Scientist: The target is the ERV/ALR sulfhydryl oxidase domain of sulfhydryl oxidase 1 from Oryza sativa subsp. japonica: SKSETRGFSCGLWVLMHSLTVRIGDGESQSTFTSICDFIHNFFICEECRKHFYEMCSSVSAPFRTARELSLWLWSTHNKVNMRLMKEEKDMGTGDPLFPKVTW

The starting binder is this antibody Fv: VH: QVQLVESGGGVVQPGRSLRLSCAASGFTFRYASMHWVRQAPGKGLEWVAVIEGYDDKTYSVDSVKGRFTISRDNSKNTLFLQMNSLRAEDTAVYYCAKLSVSLYGGFSMAVWGQGTTVTVSS VL: QSVLTQPPSVSAAPGQKVTISCSGSSSNIGRYDVSWYQQLPGTAPKLLIYDNNKRASGIPDRFSGSKSGTSTTLGITGLQTGDEADYYCGTLLGDFLVYVFGGGTKLTVL

The two are predicted to dock like this:
Amino acid sequence: SKSETRGFSCGLWVLMHSLTVRIGDGESQSTFTSICDFIHNFFICEECRKHFYEMCSSVSAPFRTARELSLWLWSTHNKVNMRLMKEEKDMGTGDPLFPKVTW
Amino acid sequence: QVQLVESGGGVVQPGRSLRLSCAASGFTFRYASMHWVRQAPGKGLEWVAVIEGYDDKTYSVDSVKGRFTISRDNSKNTLFLQMNSLRAEDTAVYYCAKLSVSLYGGFSMAVWGQGTTVTVSS
Amino acid sequence: QSVLTQPPSVSAAPGQKVTISCSGSSSNIGRYDVSWYQQLPGTAPKLLIYDNNKRASGIPDRFSGSKSGTSTTLGITGLQTGDEADYYCGTLLGDFLVYVFGGGTKLTVL
Repeated sequence: SKSETRGFSCGLWVLMHSLTVRIGDGESQSTFTSICDFIHNFFICEECRKHFYEMCSSVSAPFRTARELSLWLWSTHNKVNMRLMKEEKDMGTGDPLFPKVTW
Repeated sequence: QVQLVESGGGVVQPGRSLRLSCAASGFTFRYASMHWVRQAPGKGLEWVAVIEGYDDKTYSVDSVKGRFTISRDNSKNTLFLQMNSLRAEDTAVYYCAKLSVSLYGGFSMAVWGQGTTVTVSS
Repeated sequence: QSVLTQPPSVSAAPGQKVTISCSGSSSNIGRYDVSWYQQLPGTAPKLLIYDNNKRASGIPDRFSGSKSGTSTTLGITGLQTGDEADYYCGTLLGDFLVYVFGGGTKLTVL
């Protein structure tokens, strides 16, 4: 169901955010690539994967530090939440299933 | 800064082939959906083809199916359009464009190249 | 024959306002957010409006967009001679990242 899918997605976000605070700066670019490459395996919705890939494409330069990657991931997380909130409002369902975080 | 630069246009006879290139910089090319859009003299914009980010799935307008092939080389950040069996009606300025996604998930062609001109005439 | 229908031309005097319409269907404008593109003579198109009503960076607030059902409208107030250009609506079509443009509207500022 959508509830189970969003619970799985919440766990995925926690995992990805946890990775960005545990890696060394030299691992930042490879971790970014791993996150973006694994989207195919984690998001069931094809449209959702395409949105995420386009957000990955917006990165203009390799990440030099784990902090840069972490900030990008939080910004991306916020964009996903904003999209989901708009979709739920357009369908008349109201509040989003996950807490929103803005930076 | 995102930049797209097309090249490879020229004058060719009908039935011949031409390959266009689009050099890209300022974004992570492998994940971007890249498009070709053309504009015949005095006419409007016509979408031609897309290659999807990551999956490299391709789609094209019916009028060019079987004749044009969109592709890319991620190692060189370069998009291509192979145009075979060219016809007079393929005469146009060809633009490459990068699809971008907004904060709310809408897609738009946010960045365009300057275009390269293809003329197909006897 | 464009999938998205625009008037071929509109005109107005400097300082006036115009609207440019764009009509589609449930499989495009009715499903996806719309963008507007400006093409000045001899130049590449550039993004003007995205997400139906949001201005691209550097676009003055006299440009506006709206969407209702399967139709969208670009509004331009305080017309200037530099606004003479072709204007195109654009959006996604179907289930894939296939894109479509309107036939274009030539704006003349008289």

Colleague: Every judgment of binding here, like every structure, comes from computation rather than measurement.

Scientist: The first trial is H:Y54G+H:Y104F+L:F96N+L:Y99W, numbering each chain sequentially, with H: for heavy, L: for light and no prefix for the target. H:Y54 rests against D37, H40 and Y53 and hydrogen-bonds to the D37 backbone. H:Y104 meets M82 and K86, L:F96 grazes K50, and L:Y99 has no stable contact. Which direction does predicted binding move?

Colleague: Downward, so the start remains the working design. The glycine only brushes Y53, H:F104 keeps just M82, L:N96 skims E46 and K50, and L:W99 stays clear. H:K57 also loses its salt bridge to E46. Reduced contact may be the cost, but no single mutation can be blamed.

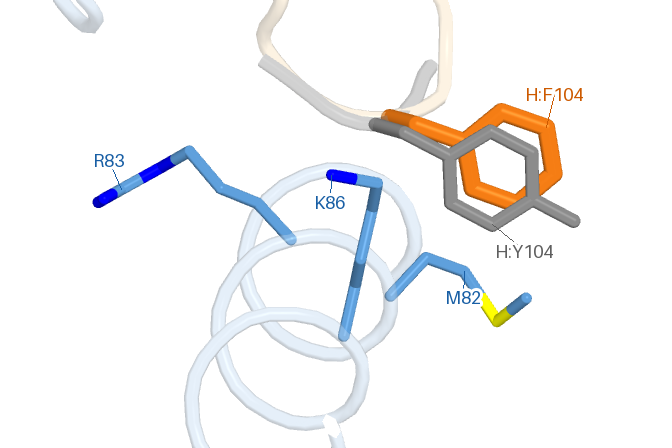
H:Y104F near target M82, R83 and K86, with the old side chain gray, the new one orange and target residues blue. Only one of the repeated predictions is pictured each time, with dashes for its possible hydrogen bonds; the discussion ignores those that don't recur across predictions.

Scientist: In H:S33N+H:D56S+L:R31G+L:V34I, only H:S33 starts with steady contacts, hydrogen-bonding to E54 through both backbone and side chain. Is this bad news for predicted binding?

Colleague: Yes, very bad news, and the set is dropped. No reliable pose emerges, so there are no new contacts to read. I suspect H:S33N, since it alters the one residue that holds the target.

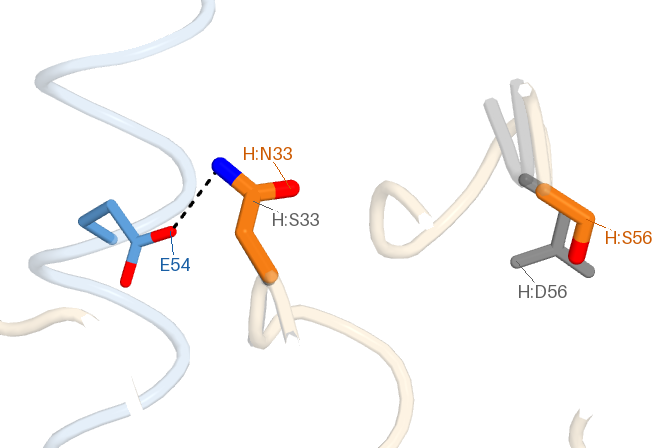
H:S33N and H:D56S, shown with target E54.

Scientist: H:F107 in CDR-H3 lies against H51 and E54, and L:L97 in CDR-L3 against K50. Is H:F107L+L:L97F likely to harm binding?

Colleague: No, it is predicted to help, and it becomes the working design. Both new residues keep the same partners, while H:L103 eases off K79. Moving aromatic bulk from one loop to the other may fit this stretch of target helix better, though the contacts don't show why.

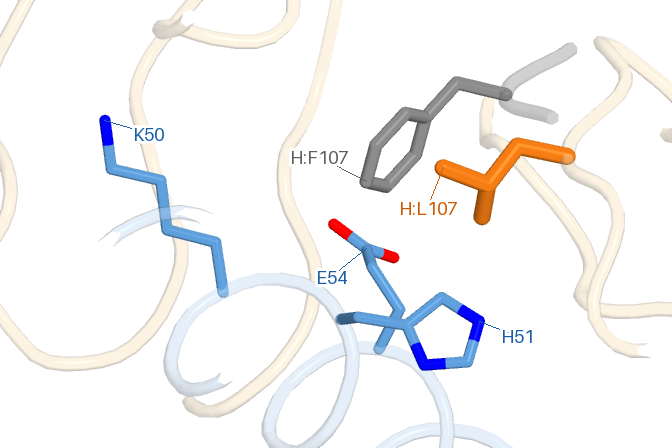
H:F107L beside target K50, H51 and E54.

Scientist: Next is H:L103D+L:K54Q+L:F96L+L:Y99W. H:L103 grazes K79 and M82, L:F96 now leans on E46, and the other two have no steady partner. Is predicted binding preserved?

Colleague: Preserved and improved, so all four carry forward. H:D103 still only grazes K79 and M82, L:L96 brushes K50, and the other two stay out of contact. H:L99 takes over from H:L107 against E54. An aspartate may suit the positive charge of K79, but no salt bridge appears, and the gain has no clear source.

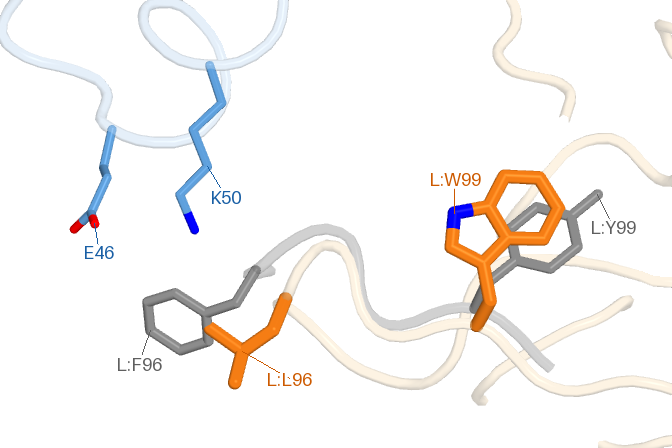
L:F96L and L:Y99W, shown with target E46 and K50.

Scientist: H:S33 hydrogen-bonds to E54, and H:V101 sits against E54 and M55. Would H:S33Y+H:V101D strengthen the modelled grip?

Colleague: No, the predicted grip is far weaker, and neither is kept. The tyrosine presses on K50 and E54, retaining the backbone hydrogen bond but not the side-chain one. The aspartate bonds to H51 and touches M55, while H:K57 loses E46. Bulk and another negative charge around E54 could both be unwelcome, despite new salt bridges elsewhere.

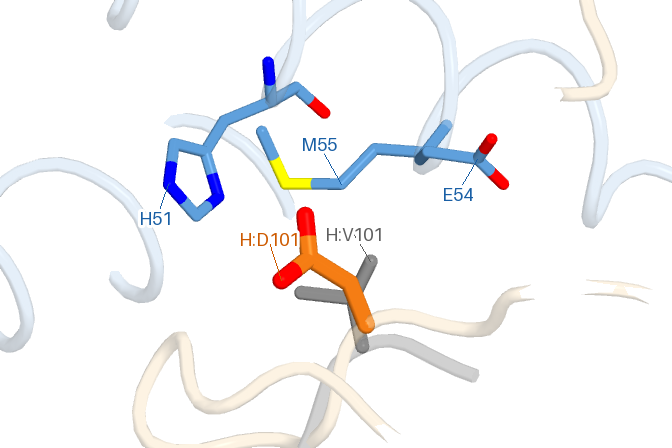
H:V101D among target H51, E54 and M55.

Scientist: H:Y104 rests on M82 and H:L107 on H51. Is it true that H:Y104D+H:L107F is predicted to bind more poorly than the working design?

Colleague: Yes, and it is set aside. H:D104 leaves M82 and scarcely reaches R83, while H:F107 meets H51 and E54. The salt bridges from H:R30 to D37 and L:R31 to E47 disappear. A short, charged side chain is probably a poor replacement for a ring against methionine, although restoring H:F107 may also contribute.

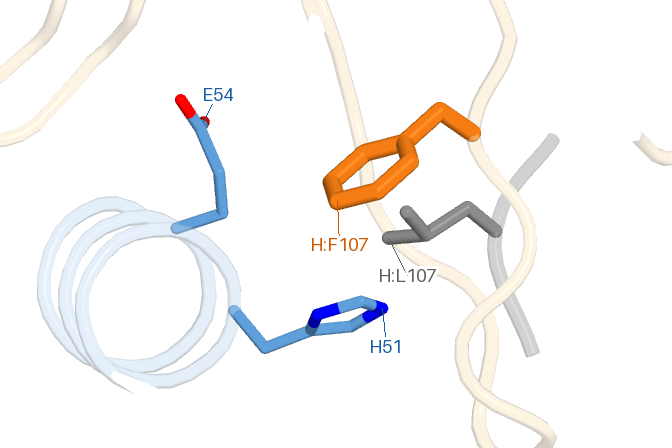
H:L107F next to target H51 and E54.

Scientist: H:Y31 in CDR-H1 nestles among F32, C36, Y53, C56 and S57 and hydrogen-bonds to D37, while H:S33 holds E54. Which way does predicted binding go with H:Y31L+H:S33Y?

Colleague: Sharply downward, so the working design stands. The binder cannot be placed with confidence. Leucine may fail to cover the patch the ring fills, but H:S33Y also features in an earlier large loss and could be enough by itself.

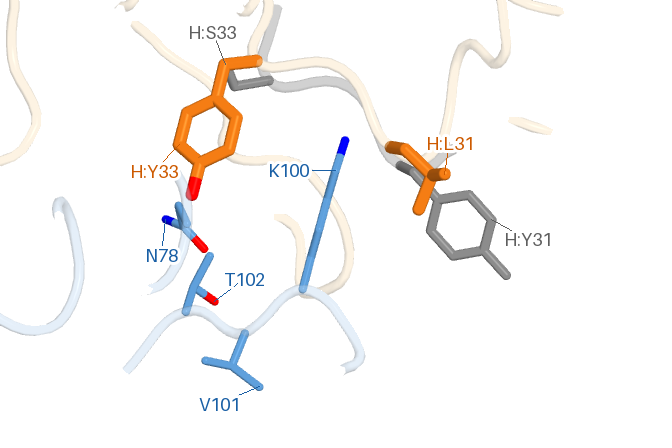
H:Y31L+H:S33Y with target N78, K100, V101 and T102, the old binder superimposed on the new pose.

Scientist: H:Y54 lies along D37, H40 and Y53, and H:Y104 on M82. Is H:Y54G+H:Y104F bad news for predicted binding?

Colleague: No, it's good news, and both join the working design. The glycine lightly touches H40 and Y53, and the phenylalanine keeps M82, so that contact needs no hydroxyl. Glycine might let CDR-H2 settle more comfortably. The same pair is part of the unfavorable first trial, which suggests that the accompanying mutations or the different background matter.

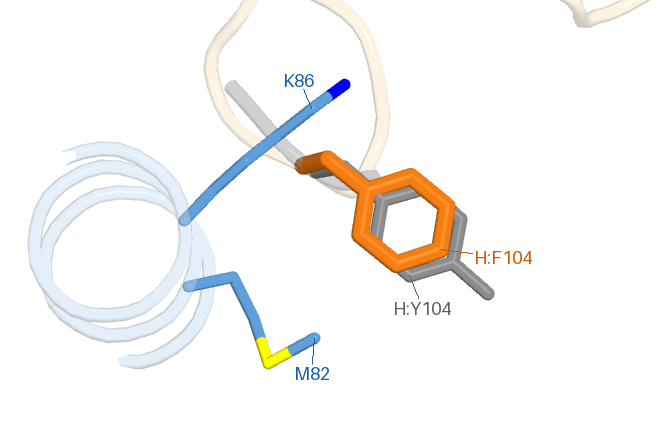
H:Y104F beside target M82 and K86.

Scientist: H:D103 only skims K79 and M82, as L:D95 does K50. Is H:D103V+L:D95P likely to be harmful?

Colleague: No, it is predicted to be neutral, and it isn't adopted. The valine remains just as peripheral, and the proline's backbone hydrogen-bonds to K50. H:D56 gains a bond to H40 while L:R31 loses E47, so small changes may cancel.

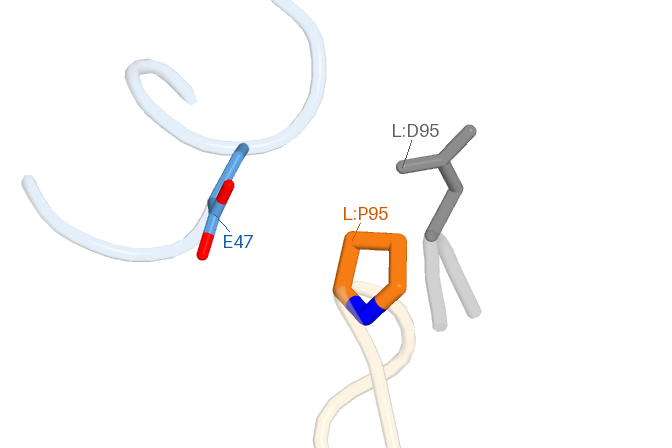
L:D95P, shown with target E47.

Scientist: L:D95 brushes K50, and L:F97 covers K50 and E54. Does predicted binding hold up in L:D95R+L:F97Q?

Colleague: Yes, it is essentially preserved, and the working design stays. The arginine forms a salt bridge with E46, bonds to K50 through its backbone and touches target F98. The glutamine keeps only K50. The arginine's gains may offset the lost ring, or these contacts may simply be worth little.

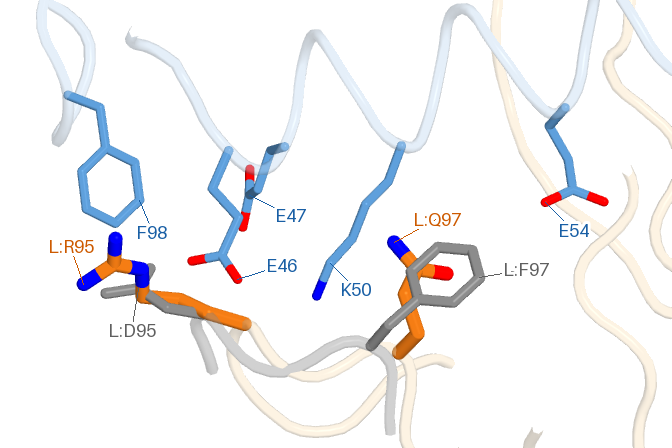
L:D95R+L:F97Q with target E46, E47, K50, E54 and F98.

Scientist: H:Y31 sits among F32, C36, Y53, C56 and S57, and H:G53 just reaches H40 and target Y53. Would H:Y31F+H:G53Y tighten the modelled grip?

Colleague: No, it loosens in the prediction, and the pair is dropped. H:F31 trades target Y53 for T33. The new H:Y53 bonds to D37 and lies against H40 and target Y53, but H:G105 loses its backbone bond to H51. The added ring may shift the binder, or the H:Y31 hydroxyl may matter. New contacts don't guarantee a better fit.

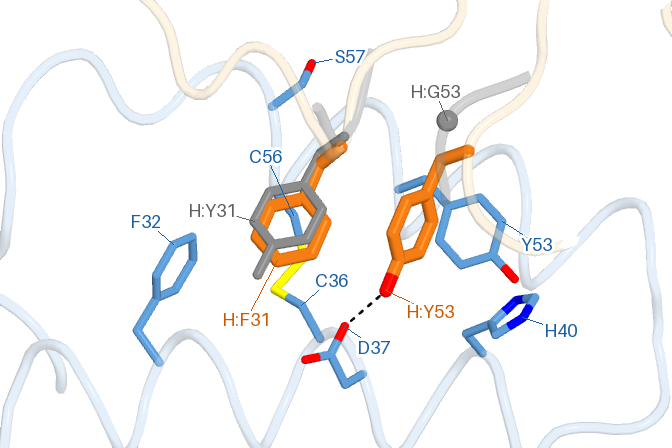
H:Y31F+H:G53Y among target F32, C36, D37, H40, Y53, C56 and S57.

Scientist: H:E52 makes a salt bridge with K50, which L:D95 grazes. Is it true that H:E52R+L:D95P has poorer predicted binding?

Colleague: Yes, far poorer, so it is discarded. The arginine pairs with E46 but presses its positive charge close to K50, and the proline touches E47. Since L:D95P appears in a neutral trial, repulsion from K50 is the likelier cause, even with H:D55 now pairing with that lysine.

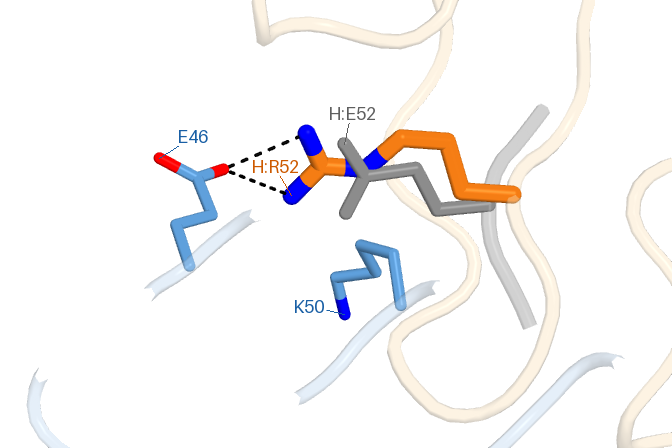
H:E52R near target E46 and K50.

Scientist: H:S33 bonds to E54, and H:L107 now only brushes H51 and E54. Where does predicted binding move with H:S33N+H:L107F?

Colleague: Far downward, and neither is retained. The asparagine keeps the hydrogen bonds and also presses on E54, while the phenylalanine meets H51 and E54. H:L99 loses E54, and the salt bridges from H:E52 to K50 and L:R31 to E47 break. Two larger side chains plausibly crowd E54 and displace their neighbors.

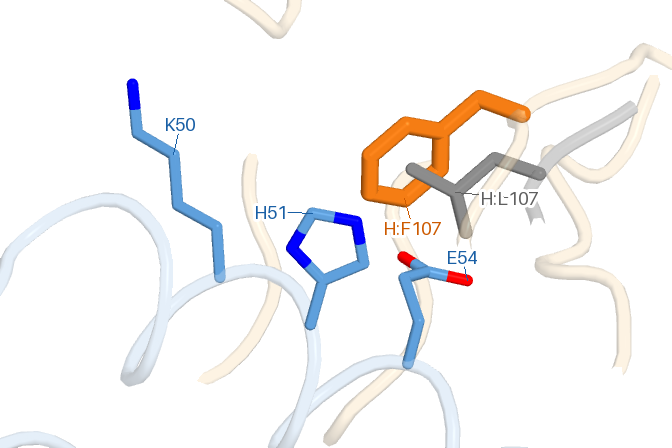
H:L107F beside target K50, H51 and E54.

Scientist: H:R30 forms a salt bridge with D37, and L:F97 lies over K50 and E54. Is H:R30Y+L:F97V bad news for predicted binding?

Colleague: Neither good nor bad, so the working design is unchanged. The tyrosine hardly reaches Y53, and the valine keeps K50. H:D56 picks up H40, which may compensate. The D37 bridge appears dispensable, as salt bridges competing with water often are.

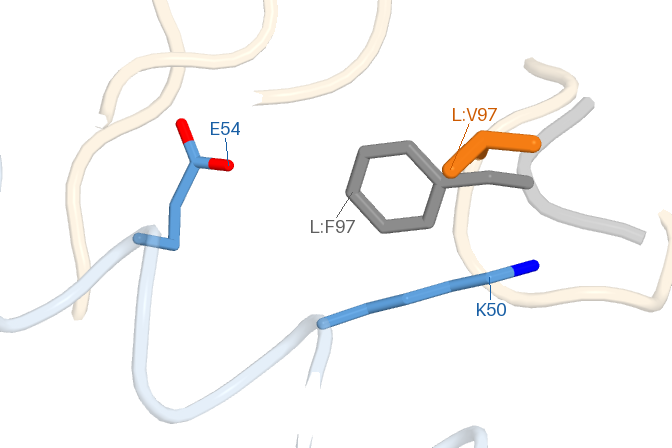
L:F97V next to target K50 and E54.

Scientist: H:L99 leans on E54 and H:F104 on M82. Is H:L99K+H:F104Y likely to hurt binding?

Colleague: Yes, it is predicted to hurt, and it is left behind. Both keep their partners, but the lysine makes no salt bridge with E54, and H:V101 loses its contact there. Confining a charge without pairing it could be costly, though the restored hydroxyl may share the blame.

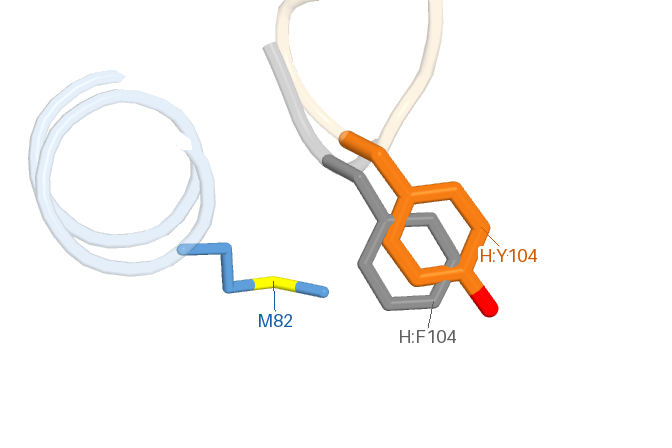
H:F104Y against target M82.

Scientist: H:D103 lightly touches K79 and M82, and L:D95 grazes K50. Is predicted binding preserved with H:D103V+L:D95N?

Colleague: Yes, essentially, though neither carries forward. The valine keeps the same faint contacts, and the asparagine has no steady partner. H:V101 gains a backbone bond to K79, while H:F104 loses M82 and L:R31 loses E47. Both mutated positions seem tolerant, probably because they lie at the rim.

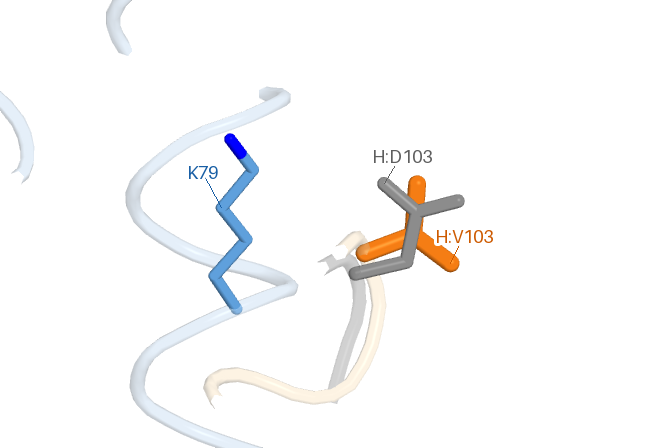
H:D103V near target K79.

Scientist: H:E52 pairs with K50, while H:D103 skims K79 and M82. Would H:E52Y+H:D103V strengthen the modelled grip?

Colleague: No, predicted binding stays roughly where it is, as does the working design. The tyrosine lies against K50, the valine remains marginal, and H:K98 gains a salt bridge to E54. A ring along the lysine may substitute for the charge pair, which fits the idea that arginine's trouble here is its positive charge.

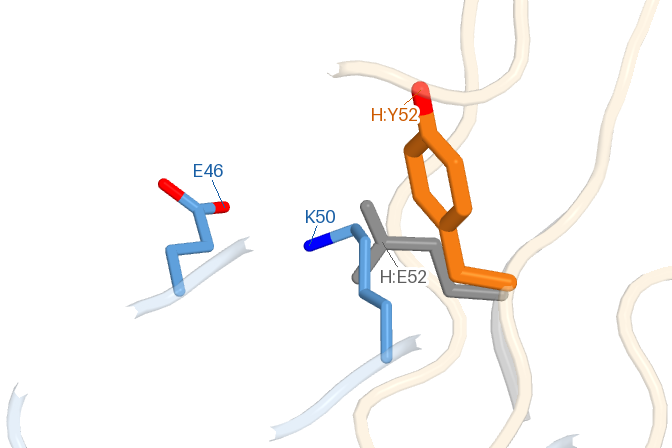
H:E52Y beside target E46 and K50.

Scientist: H:S33 hydrogen-bonds to E54, and L:R31 makes a salt bridge with E47. Is H:S33N+L:R31G expected to bind more poorly than the working design?

Colleague: Yes, so it is not kept. The asparagine retains the bonds to E54, and the glycine loses E47. That bridge also vanishes in neutral trials, so I suspect the larger residue at H:33, although its contacts don't explain the loss.

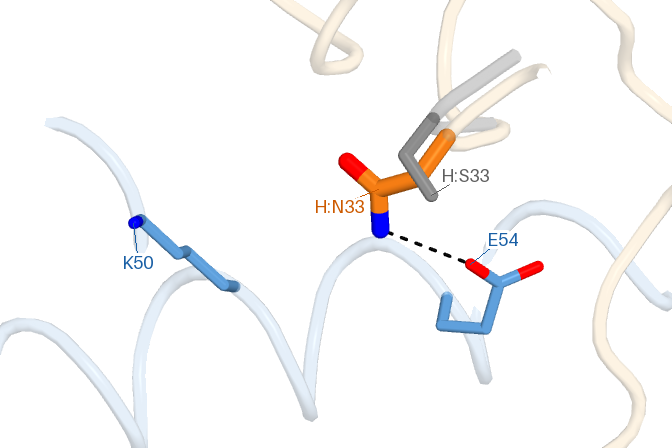
H:S33N near target K50 and E54.

Scientist: H:F104 rests on M82, and L:R31 pairs with E47. Which direction does predicted binding take with H:F104Y+L:R31H?

Colleague: It stays flat, and the working design holds. The tyrosine keeps M82, while the histidine gives up E47 and hydrogen-bonds to target K2. Either ring seems acceptable at H:104, which points toward H:L99K as the problem in the earlier pairing.

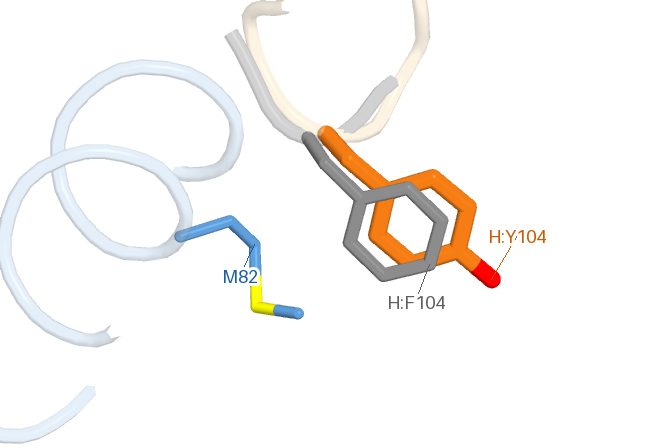
H:F104Y, shown with target M82.

Scientist: Which design comes out best overall?

Colleague: The one carrying H:Y54G+H:L103D+H:Y104F+H:F107L+L:K54Q+L:F96L+L:L97F+L:Y99W. It is predicted to bind far better than the start, with a confidently modelled interface. Its sequence is: VH: QVQLVESGGGVVQPGRSLRLSCAASGFTFRYASMHWVRQAPGKGLEWVAVIEGGDDKTYSVDSVKGRFTISRDNSKNTLFLQMNSLRAEDTAVYYCAKLSVSDFGGLSMAVWGQGTTVTVSS VL: QSVLTQPPSVSAAPGQKVTISCSGSSSNIGRYDVSWYQQLPGTAPKLLIYDNNQRASGIPDRFSGSKSGTSTTLGITGLQTGDEADYYCGTLLGDLFVWVFGGGTKLTVL

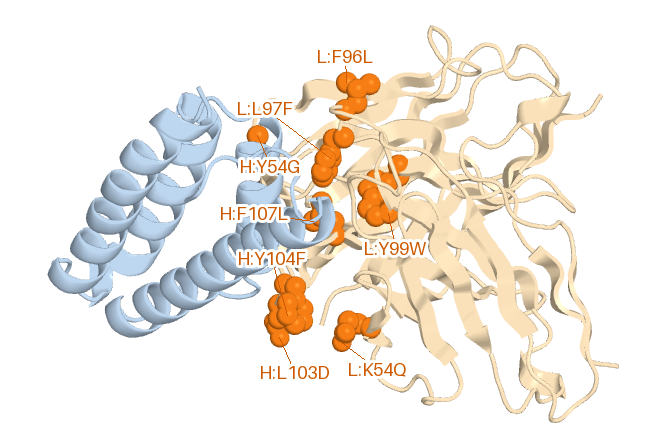
The whole final complex, with the target pale blue, the binder pale orange and side chains that differ from the start as orange spheres.

Scientist: What does this target want from a binder?

Colleague: The predictions favor keeping the CDR-H1 anchors. H:T28 hydrogen-bonds to the backbone of S57 and V59, tyrosine at H:31 covers the patch around F32, C36 and Y53, and a small serine at H:33 bonds to E54. Every trial that enlarges that serine fares worse, though each includes other mutations.

Around K50, E54 and M55, they favor nonpolar side chains at H:L99, H:V101 and L:F97, with leucine over phenylalanine at H:107 and the H:G105 backbone bonded to H51. An aromatic ring at H:104 suits M82, and glycine at H:54 does well together with H:F104 in this background. Facing K50, H:52 accepts glutamate or tyrosine.

They argue against a positive charge at H:52, aspartate at H:104, and new charges or heavy-chain bulk crowding E54. H:30, H:103 and L:95 look more forgiving, and extra salt bridges at the rim appear to count for less than a good fit around E54.